# Shaping a minibinder against cytochrome c-551

The binder covers a patch of Pseudomonas cytochrome c-551 made of a short helical stretch, a loop bearing isoleucine and valine, and a proline-rich loop. This surface offers both nonpolar side chains and backbone groups that can form hydrogen bonds.

Target sequence: MAEDLQPTLQRYACTACHQPAVKIVGPSWQEIAAKYRDGSKSPEQLGQSIKAGSTGQWGPVPMPPQAQVSDTDLKAISQWILSQQP

Starting design, a helical minibinder of 72 residues: SAAERLLVALQTEYARIIGLYARADPARRRLIVRRLRRLVRRIRNAPDADGPDMRRFYRNSLAVARQFAAEQ

Predicted complex (target, then binder):
């Protein structure tokens, strides 16, 4: 059962930079899921990348650290991202 | 290109502002929304504002600024 994460994503302002299928500022949710479809990142590993932030992974615009996201929500968001399909 | 570098610079500042907003208490959020609105005006007035990437970024950033302002 897919959970409705939209309120959580909006509460943490994730949707300001990430959209389902179109790149605006950050990669789309579908792009992230596609990159890790081979299982190269677990939900836990993706969550740590989100928390720490990143530079250069997806292009020149850095993703700022997301230290404010609770560990529970971080796991739920990461699982939700990895489940996204075209 | 100069247009691509400008877009990256504006998107980088936008991402920084969004990160600050997400962590801020209500009083700070009002200040951050003003900063975001100033950035949206700079995006609108950018020298290459008619490019498709810049136009898409402008529409998104304007919508976000309006949403955040309504939350105050």
């Amino acid at each position: 059962m897919a959970e409705d994460l939209q309120p959580t994503l909006q509460r943490y302002a994730c949707t300001a930079c990430h959209q389902p299928a179109v790149k605006i500022v950050g990669p789309s949710w579908q792009e992230i899921a596609a990159k890790y479809r081979d299982g190269s990142k677990s939900p836990e590993q993706l969550g740590q990348s989100i928390k720490a932030g990143s530079t250069g992974q997806w292009g020149p615009v850095p993703m700022p650290p997301q230290a404010q996201v609770s560990d529970t929500d971080l796991k739920a968001i990461s699982q939700w991202i990895l489940s996204q399909q075209p | 290109s100069a247009a691509e570098r400008l877009l990256v610079a504006l998107q980088t500042e936008y991402a920084r502002i969004i990160g600050l907003y997400a962590r801020a208490d209500p009083a700070r959020r009002r200040l951050i929304v003003r900063r975001l609105r100033r950035l949206v005006r700079r995006i609108r007035n950018a020298p290459d504002a008619d490019g498709p990437d810049m136009r898409r970024f402008y529409r998104n950033s304007l919508a976000v600024a309006r949403q955040f302002a309504a939350e105050q």

All structures and binding effects here come from computer modelling, not measurement. Each variant is built from and compared with the working design, the best one so far. Residues belong to the binder unless marked as the target's.

## 1. A15R, R56D, F57L

Problem: Would A15R, R56D and F57L make this binder worse or better at binding?

Solution: Far worse, by prediction. Beforehand, A15 rests on target P64, R56 on target I24 and F57 on target V25. The variant cannot be placed reliably, so its contacts are unknown. Arginine may be too large for alanine's space, but all three contacts are altered together.

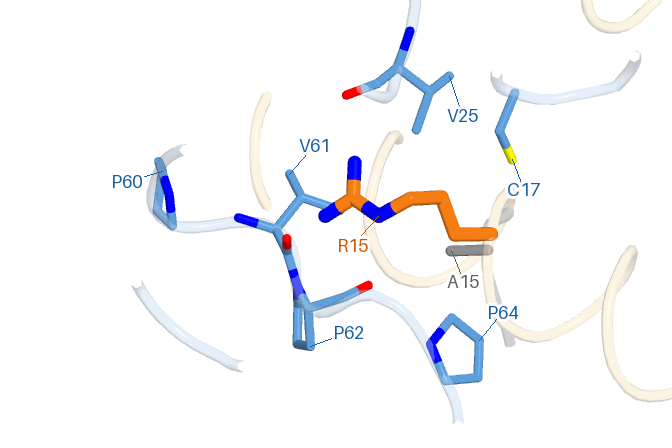
A15R, overlaid on the earlier pose near target P62 and P64, with the old side chain gray, the new one orange and target residues blue. Dashes in these pictures mark polar contacts in a single prediction; the text goes by what most predictions agree on, which may be fewer bonds.

## 2. V8I, A22N, R56E

Problem: What do V8I, A22N and R56E do to affinity?

Solution: They sharply lower predicted affinity, leaving no trustworthy complex. V8 lies against target P60, while A22 only grazes target Y12, A13 and Q68. Both grow, and the charge beside target I24 is reversed. Any of these changes could be responsible.

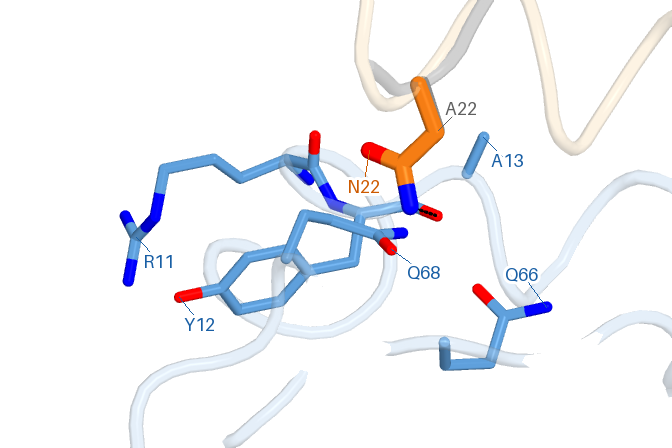
A22N beside target Y12, A13 and Q68.

## 3. V8A, R16W, N60H

Problem: Do V8A, R16W and N60H weaken binding?

Solution: No, they are predicted to strengthen it, and all three enter the working design. R16 has no steady partner, whereas W16 lies across target P62, P64 and P65. Aromatic faces pair well with proline rings, a plausible source of the gain, though its share is not isolated. H60 keeps asparagine's hydrogen bond to the backbone of target A16 and its contact with target I24, and adds packing on target A16. A8 still reaches target P60, and I18 now meets target C17.

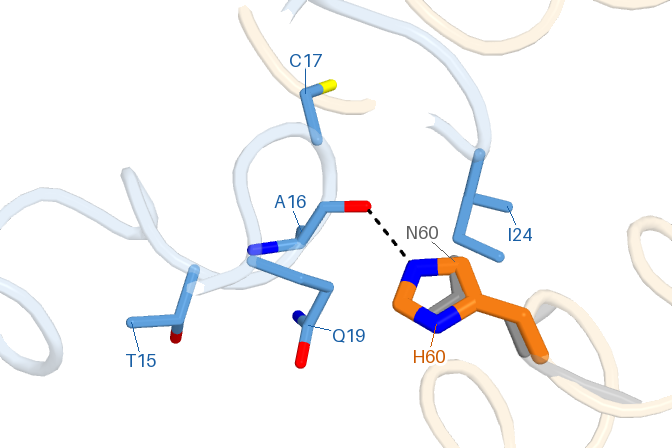
N60H beside target A16 and I24.

## 4. A15F, W16D, H60V

Problem: Relative to the working design, is the A15F, W16D, H60V variant a tighter or a looser binder?

Solution: Much looser, as modelled, with no dependable placement. Aspartate cannot offer the target's prolines a broad ring, valine's side chain cannot hydrogen-bond to target A16, and phenylalanine may crowd target P64.

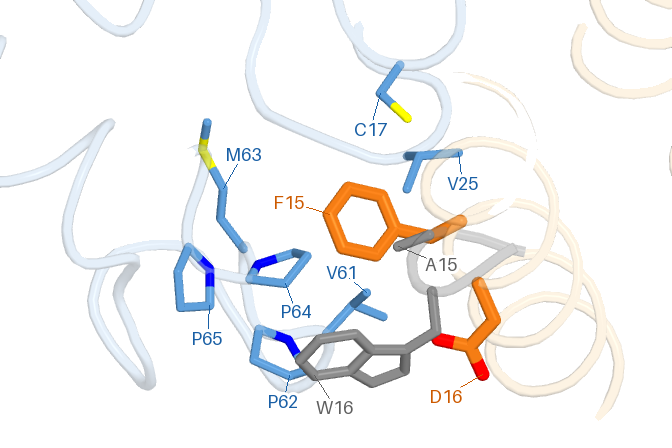
A15F and W16D near target P62, P64 and P65.

## 5. A2P, Y14H, F68Y

Problem: Do A2P, Y14H and F68Y render the binder less effective?

Solution: No, it is predicted to be more effective, and this becomes the working design. H14 retains tyrosine's hydrogen bond to the backbone of target A16 and its contact with target V25, but gives up packing on target A16 and C17. Y68 settles onto target A16, which F68 only brushes, and H60 reaches target Q19. P2, like A2, has no steady partner. A smaller ring at 14 may let its neighbours fit better, but credit belongs to the set.

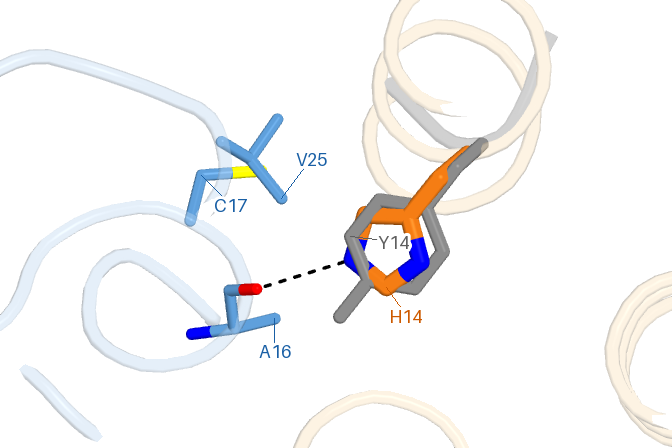
Y14H beside target A16, C17 and V25.

## 6. H14I, R23T, V64K

Problem: Would H14I, R23T and V64K make binding worse or better?

Solution: Far worse in the model, which finds no convincing arrangement. Isoleucine lacks the polar ring atoms of H14, and threonine probably falls short of target Q68, which R23 touches. Lysine puts a charge where V64 meets the methyl group of target A16.

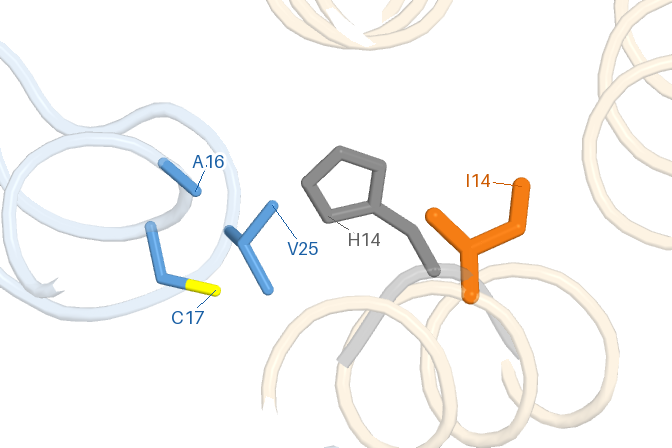
H14I beside target A16, C17 and V25.

## 7. A8V, T12L, W16K

Problem: What happens to affinity with A8V, T12L and W16K?

Solution: Computed affinity drops steeply, and the new contacts are uncertain. All three positions face the proline-rich loop, with A8 on target P60 and T12 on target P62. Lysine removes the ring of W16, while the two bulkier side chains may push helix 1 away.

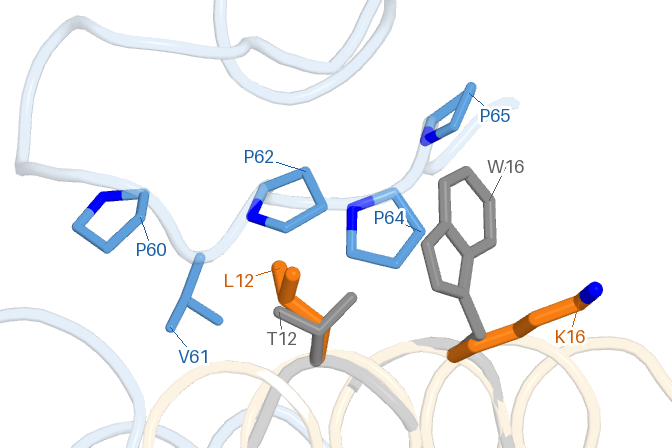
W16K and T12L, overlaid on the earlier pose near target P62, P64 and P65.

## 8. A15G, I18V, R23W

Problem: Is the A15G, I18V, R23W variant tighter or looser than the working design?

Solution: Much looser, by prediction, and without a reliable structure. Glycine removes the methyl group touching target P64 and may loosen the helix. Valine shortens the side chain covering target A16 and C17, and rigid tryptophan may fit poorly by target Q68.

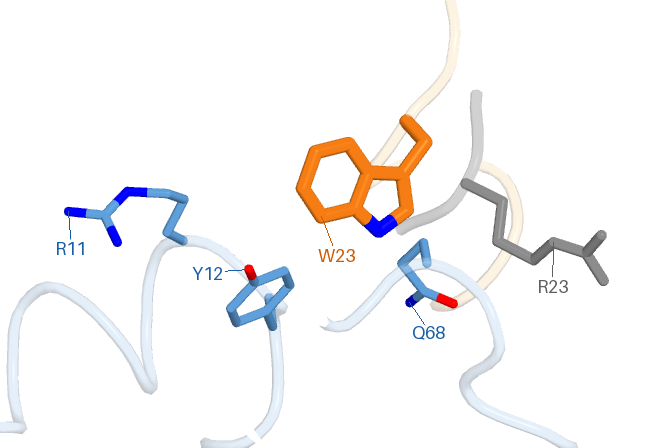
R23W near target R11, Y12 and Q68.

## 9. G19A, A27D, P47M

Problem: Do G19A, A27D and P47M weaken binding?

Solution: No, predicted binding strengthens, and all three are carried forward. G19 hardly reaches target P64, whereas A19 sets a methyl group against it, and alanine also favors a helix. Positions 27 and 47, in helix 2, have no steady target contact before or after, though they could act indirectly. The gain comes even as W16 loses target P62 and H60 loses target Q19.

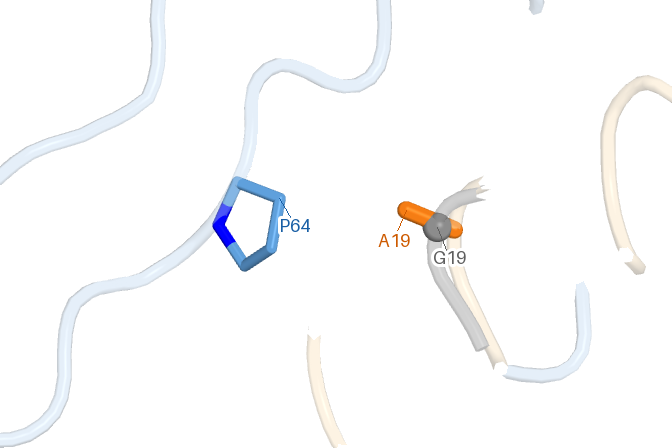
G19A beside target P64.

## 10. A8V, A22F, H60Y

Problem: Do A8V, A22F and H60Y make the binder less effective?

Solution: Yes, far less effective, as computed. V8 keeps target P60, and F22 presses on target R11, Y12 and Q68. Y60 extends histidine's backbone hydrogen bonding from target A16 to target T15 and C17, and also bonds to target Q19. However, I18 loses target C17 and R23 loses target Q68. The larger rings may unseat helix 1, but the contacts alone do not explain so large a fall.

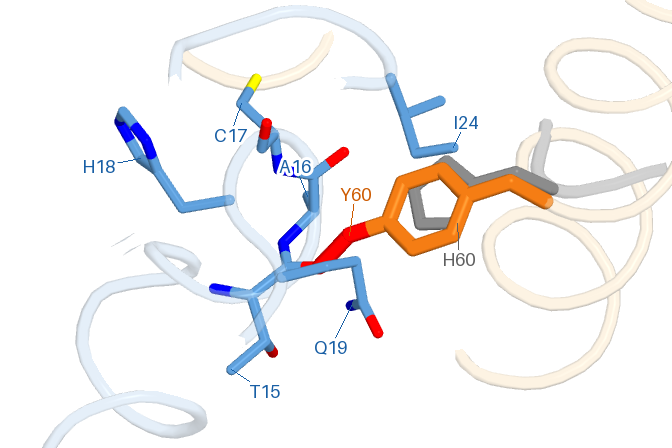
H60Y among target T15, A16, C17 and Q19.

## 11. T12K, A15V, A22L

Problem: Would T12K, A15V and A22L leave binding worse or better?

Solution: Far worse, the model predicts. K12 spreads from target P62 to target P60 and V61, V15 stays on target P64, and L22 leans on target Y12 and A13. Meanwhile W16 loses target P65, I18 loses target C17 and A19 loses target P64. The added bulk seems to prop helix 1 off the surface.

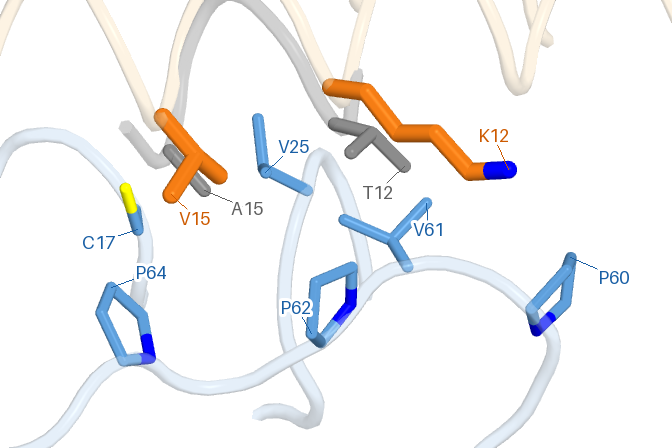
A15V and T12K near target P60, V61, P62 and P64.

## 12. Q11Y, W16V, R56E

Problem: What do Q11Y, W16V and R56E do to affinity?

Solution: They greatly lower predicted affinity, and no credible complex emerges. Q11 hydrogen-bonds to the backbone of target I24 while touching target V25 and V61, a geometry tyrosine is unlikely to copy. Valine offers the target's prolines less surface than tryptophan, and position 56 again turns acidic.

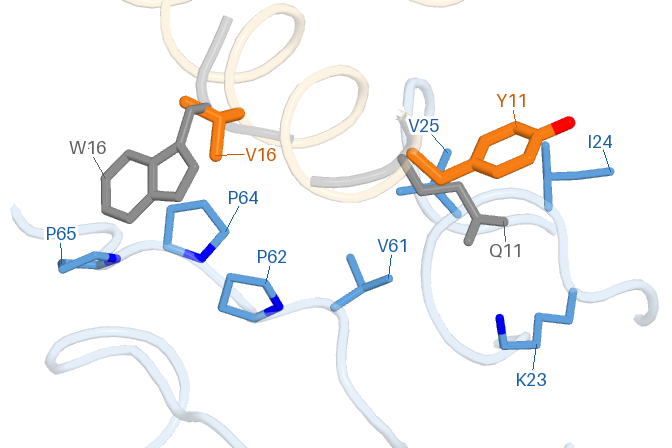
Q11Y and W16V, overlaid on the earlier pose near target I24, V25, P64 and P65.

## 13. R56E, F57M, H60R

Problem: Do R56E, F57M and H60R weaken binding?

Solution: Yes, severely in the model, and the placement is unresolved. These helix 3 positions cover target I24, V25 and A16. Replacing two rings with flexible chains may cost both packing and the hydrogen bond made by H60, on top of any harm from R56E.

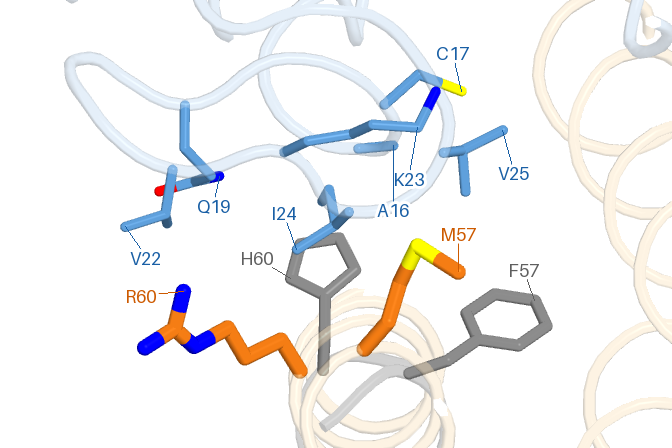
H60R and F57M near target A16, I24 and V25.

## 14. A8L, Q11M, R56D

Problem: Does the A8L, Q11M, R56D variant bind more tightly or more loosely than the working design?

Solution: Far more loosely, by prediction, with no clear binding arrangement. Methionine resembles glutamine in size but is a poor substitute in its hydrogen bond to target I24. Leucine may crowd target P60, and aspartate lacks arginine's long stem for packing.

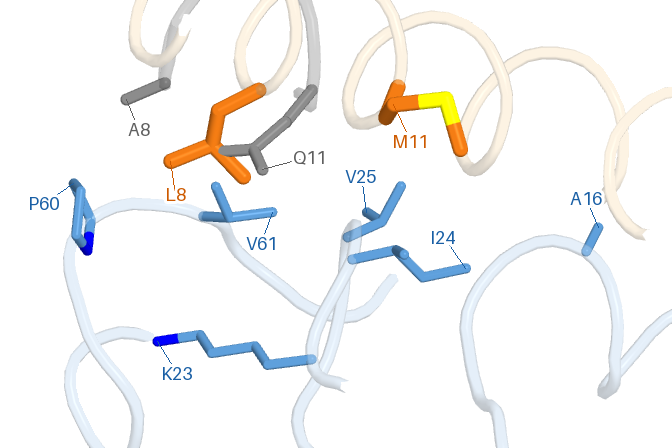
Q11M and A8L near target I24, V25, P60 and V61.

## 15. A15I, A22Y, Y68F

Problem: Do A15I, A22Y and Y68F render the binder less effective?

Solution: Yes, it is expected to be far less effective, and its contacts cannot be assigned. Isoleucine adds bulk at target P64, as tyrosine does near target Y12, recalling variant 11. Y68F also removes a hydroxyl from the ring lying on target A16.

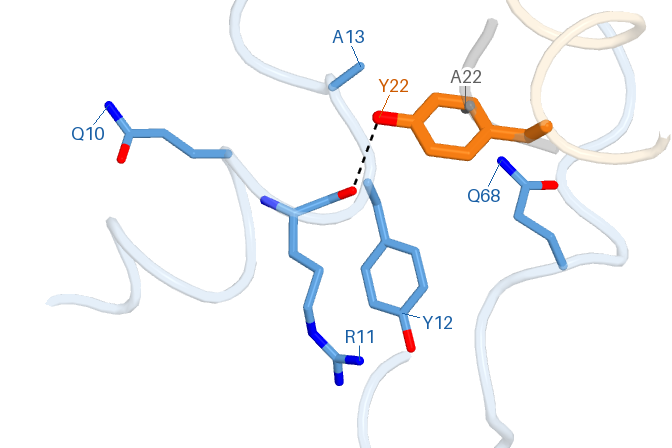
A22Y near target Y12, A13 and Q68.

## 16. A19P, R23V, R56I

Problem: Would A19P, R23V and R56I make binding worse or better?

Solution: Far worse, as modelled, with no secure placement. Proline probably distorts helix 1 where A19 meets target P64. The short, branched replacements for the arginines may fail to reach target Q68 and I24.

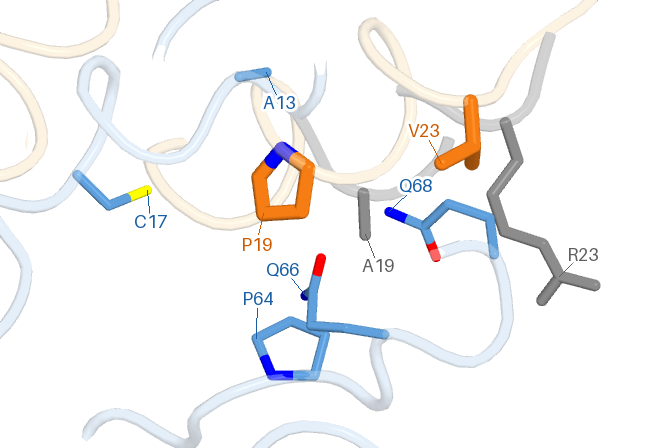
A19P and R23V, overlaid on the earlier pose near target P64 and Q68.

## What this target wants

Variant 9 is the best overall and is predicted to bind far better than the start. It carries A2P, V8A, Y14H, R16W, G19A, A27D, P47M, N60H and F68Y.

Final sequence: SPAERLLAALQTEHAWIIALYARADPDRRRLIVRRLRRLVRRIRNAMDADGPDMRRFYRHSLAVARQYAAEQ

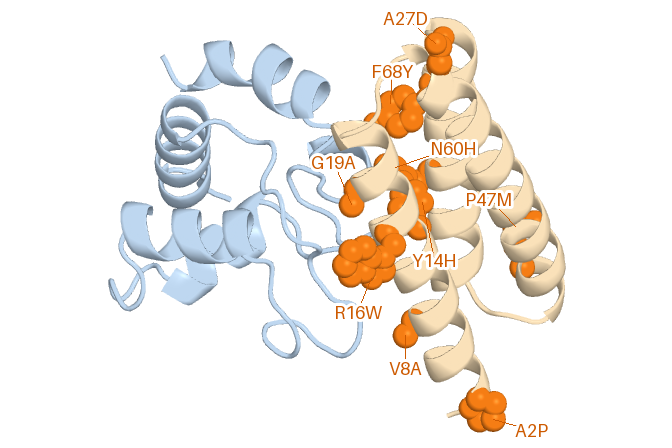
The final complex, with the target pale blue, the binder pale orange and side chains that differ from the start as orange spheres.

Because mutations always come in threes, preferences at single positions are inferences. Along the target's proline-rich loop, the predictions favor small side chains on helix 1: alanine at 8, 15 and 19, and threonine at 12. Beside them, they favor a broad aromatic ring at 16 over target P64 and P65.

They also favor polar side chains that hydrogen-bond to the target's backbone: Q11 to target I24, and H14 and H60 to target A16. Around these, I18, V64 and Y68 supply nonpolar surface for target A16, F57 covers target V25, and the long arginines at 23 and 56 reach target Q68 and I24, respectively.

The predictions disfavor variants that enlarge positions 8, 12, 15 or 22, put glycine or proline in the middle of helix 1, or give up W16, R56 or the hydrogen-bonding residues. They favor a close fit along helix 1 over new contacts made at its expense.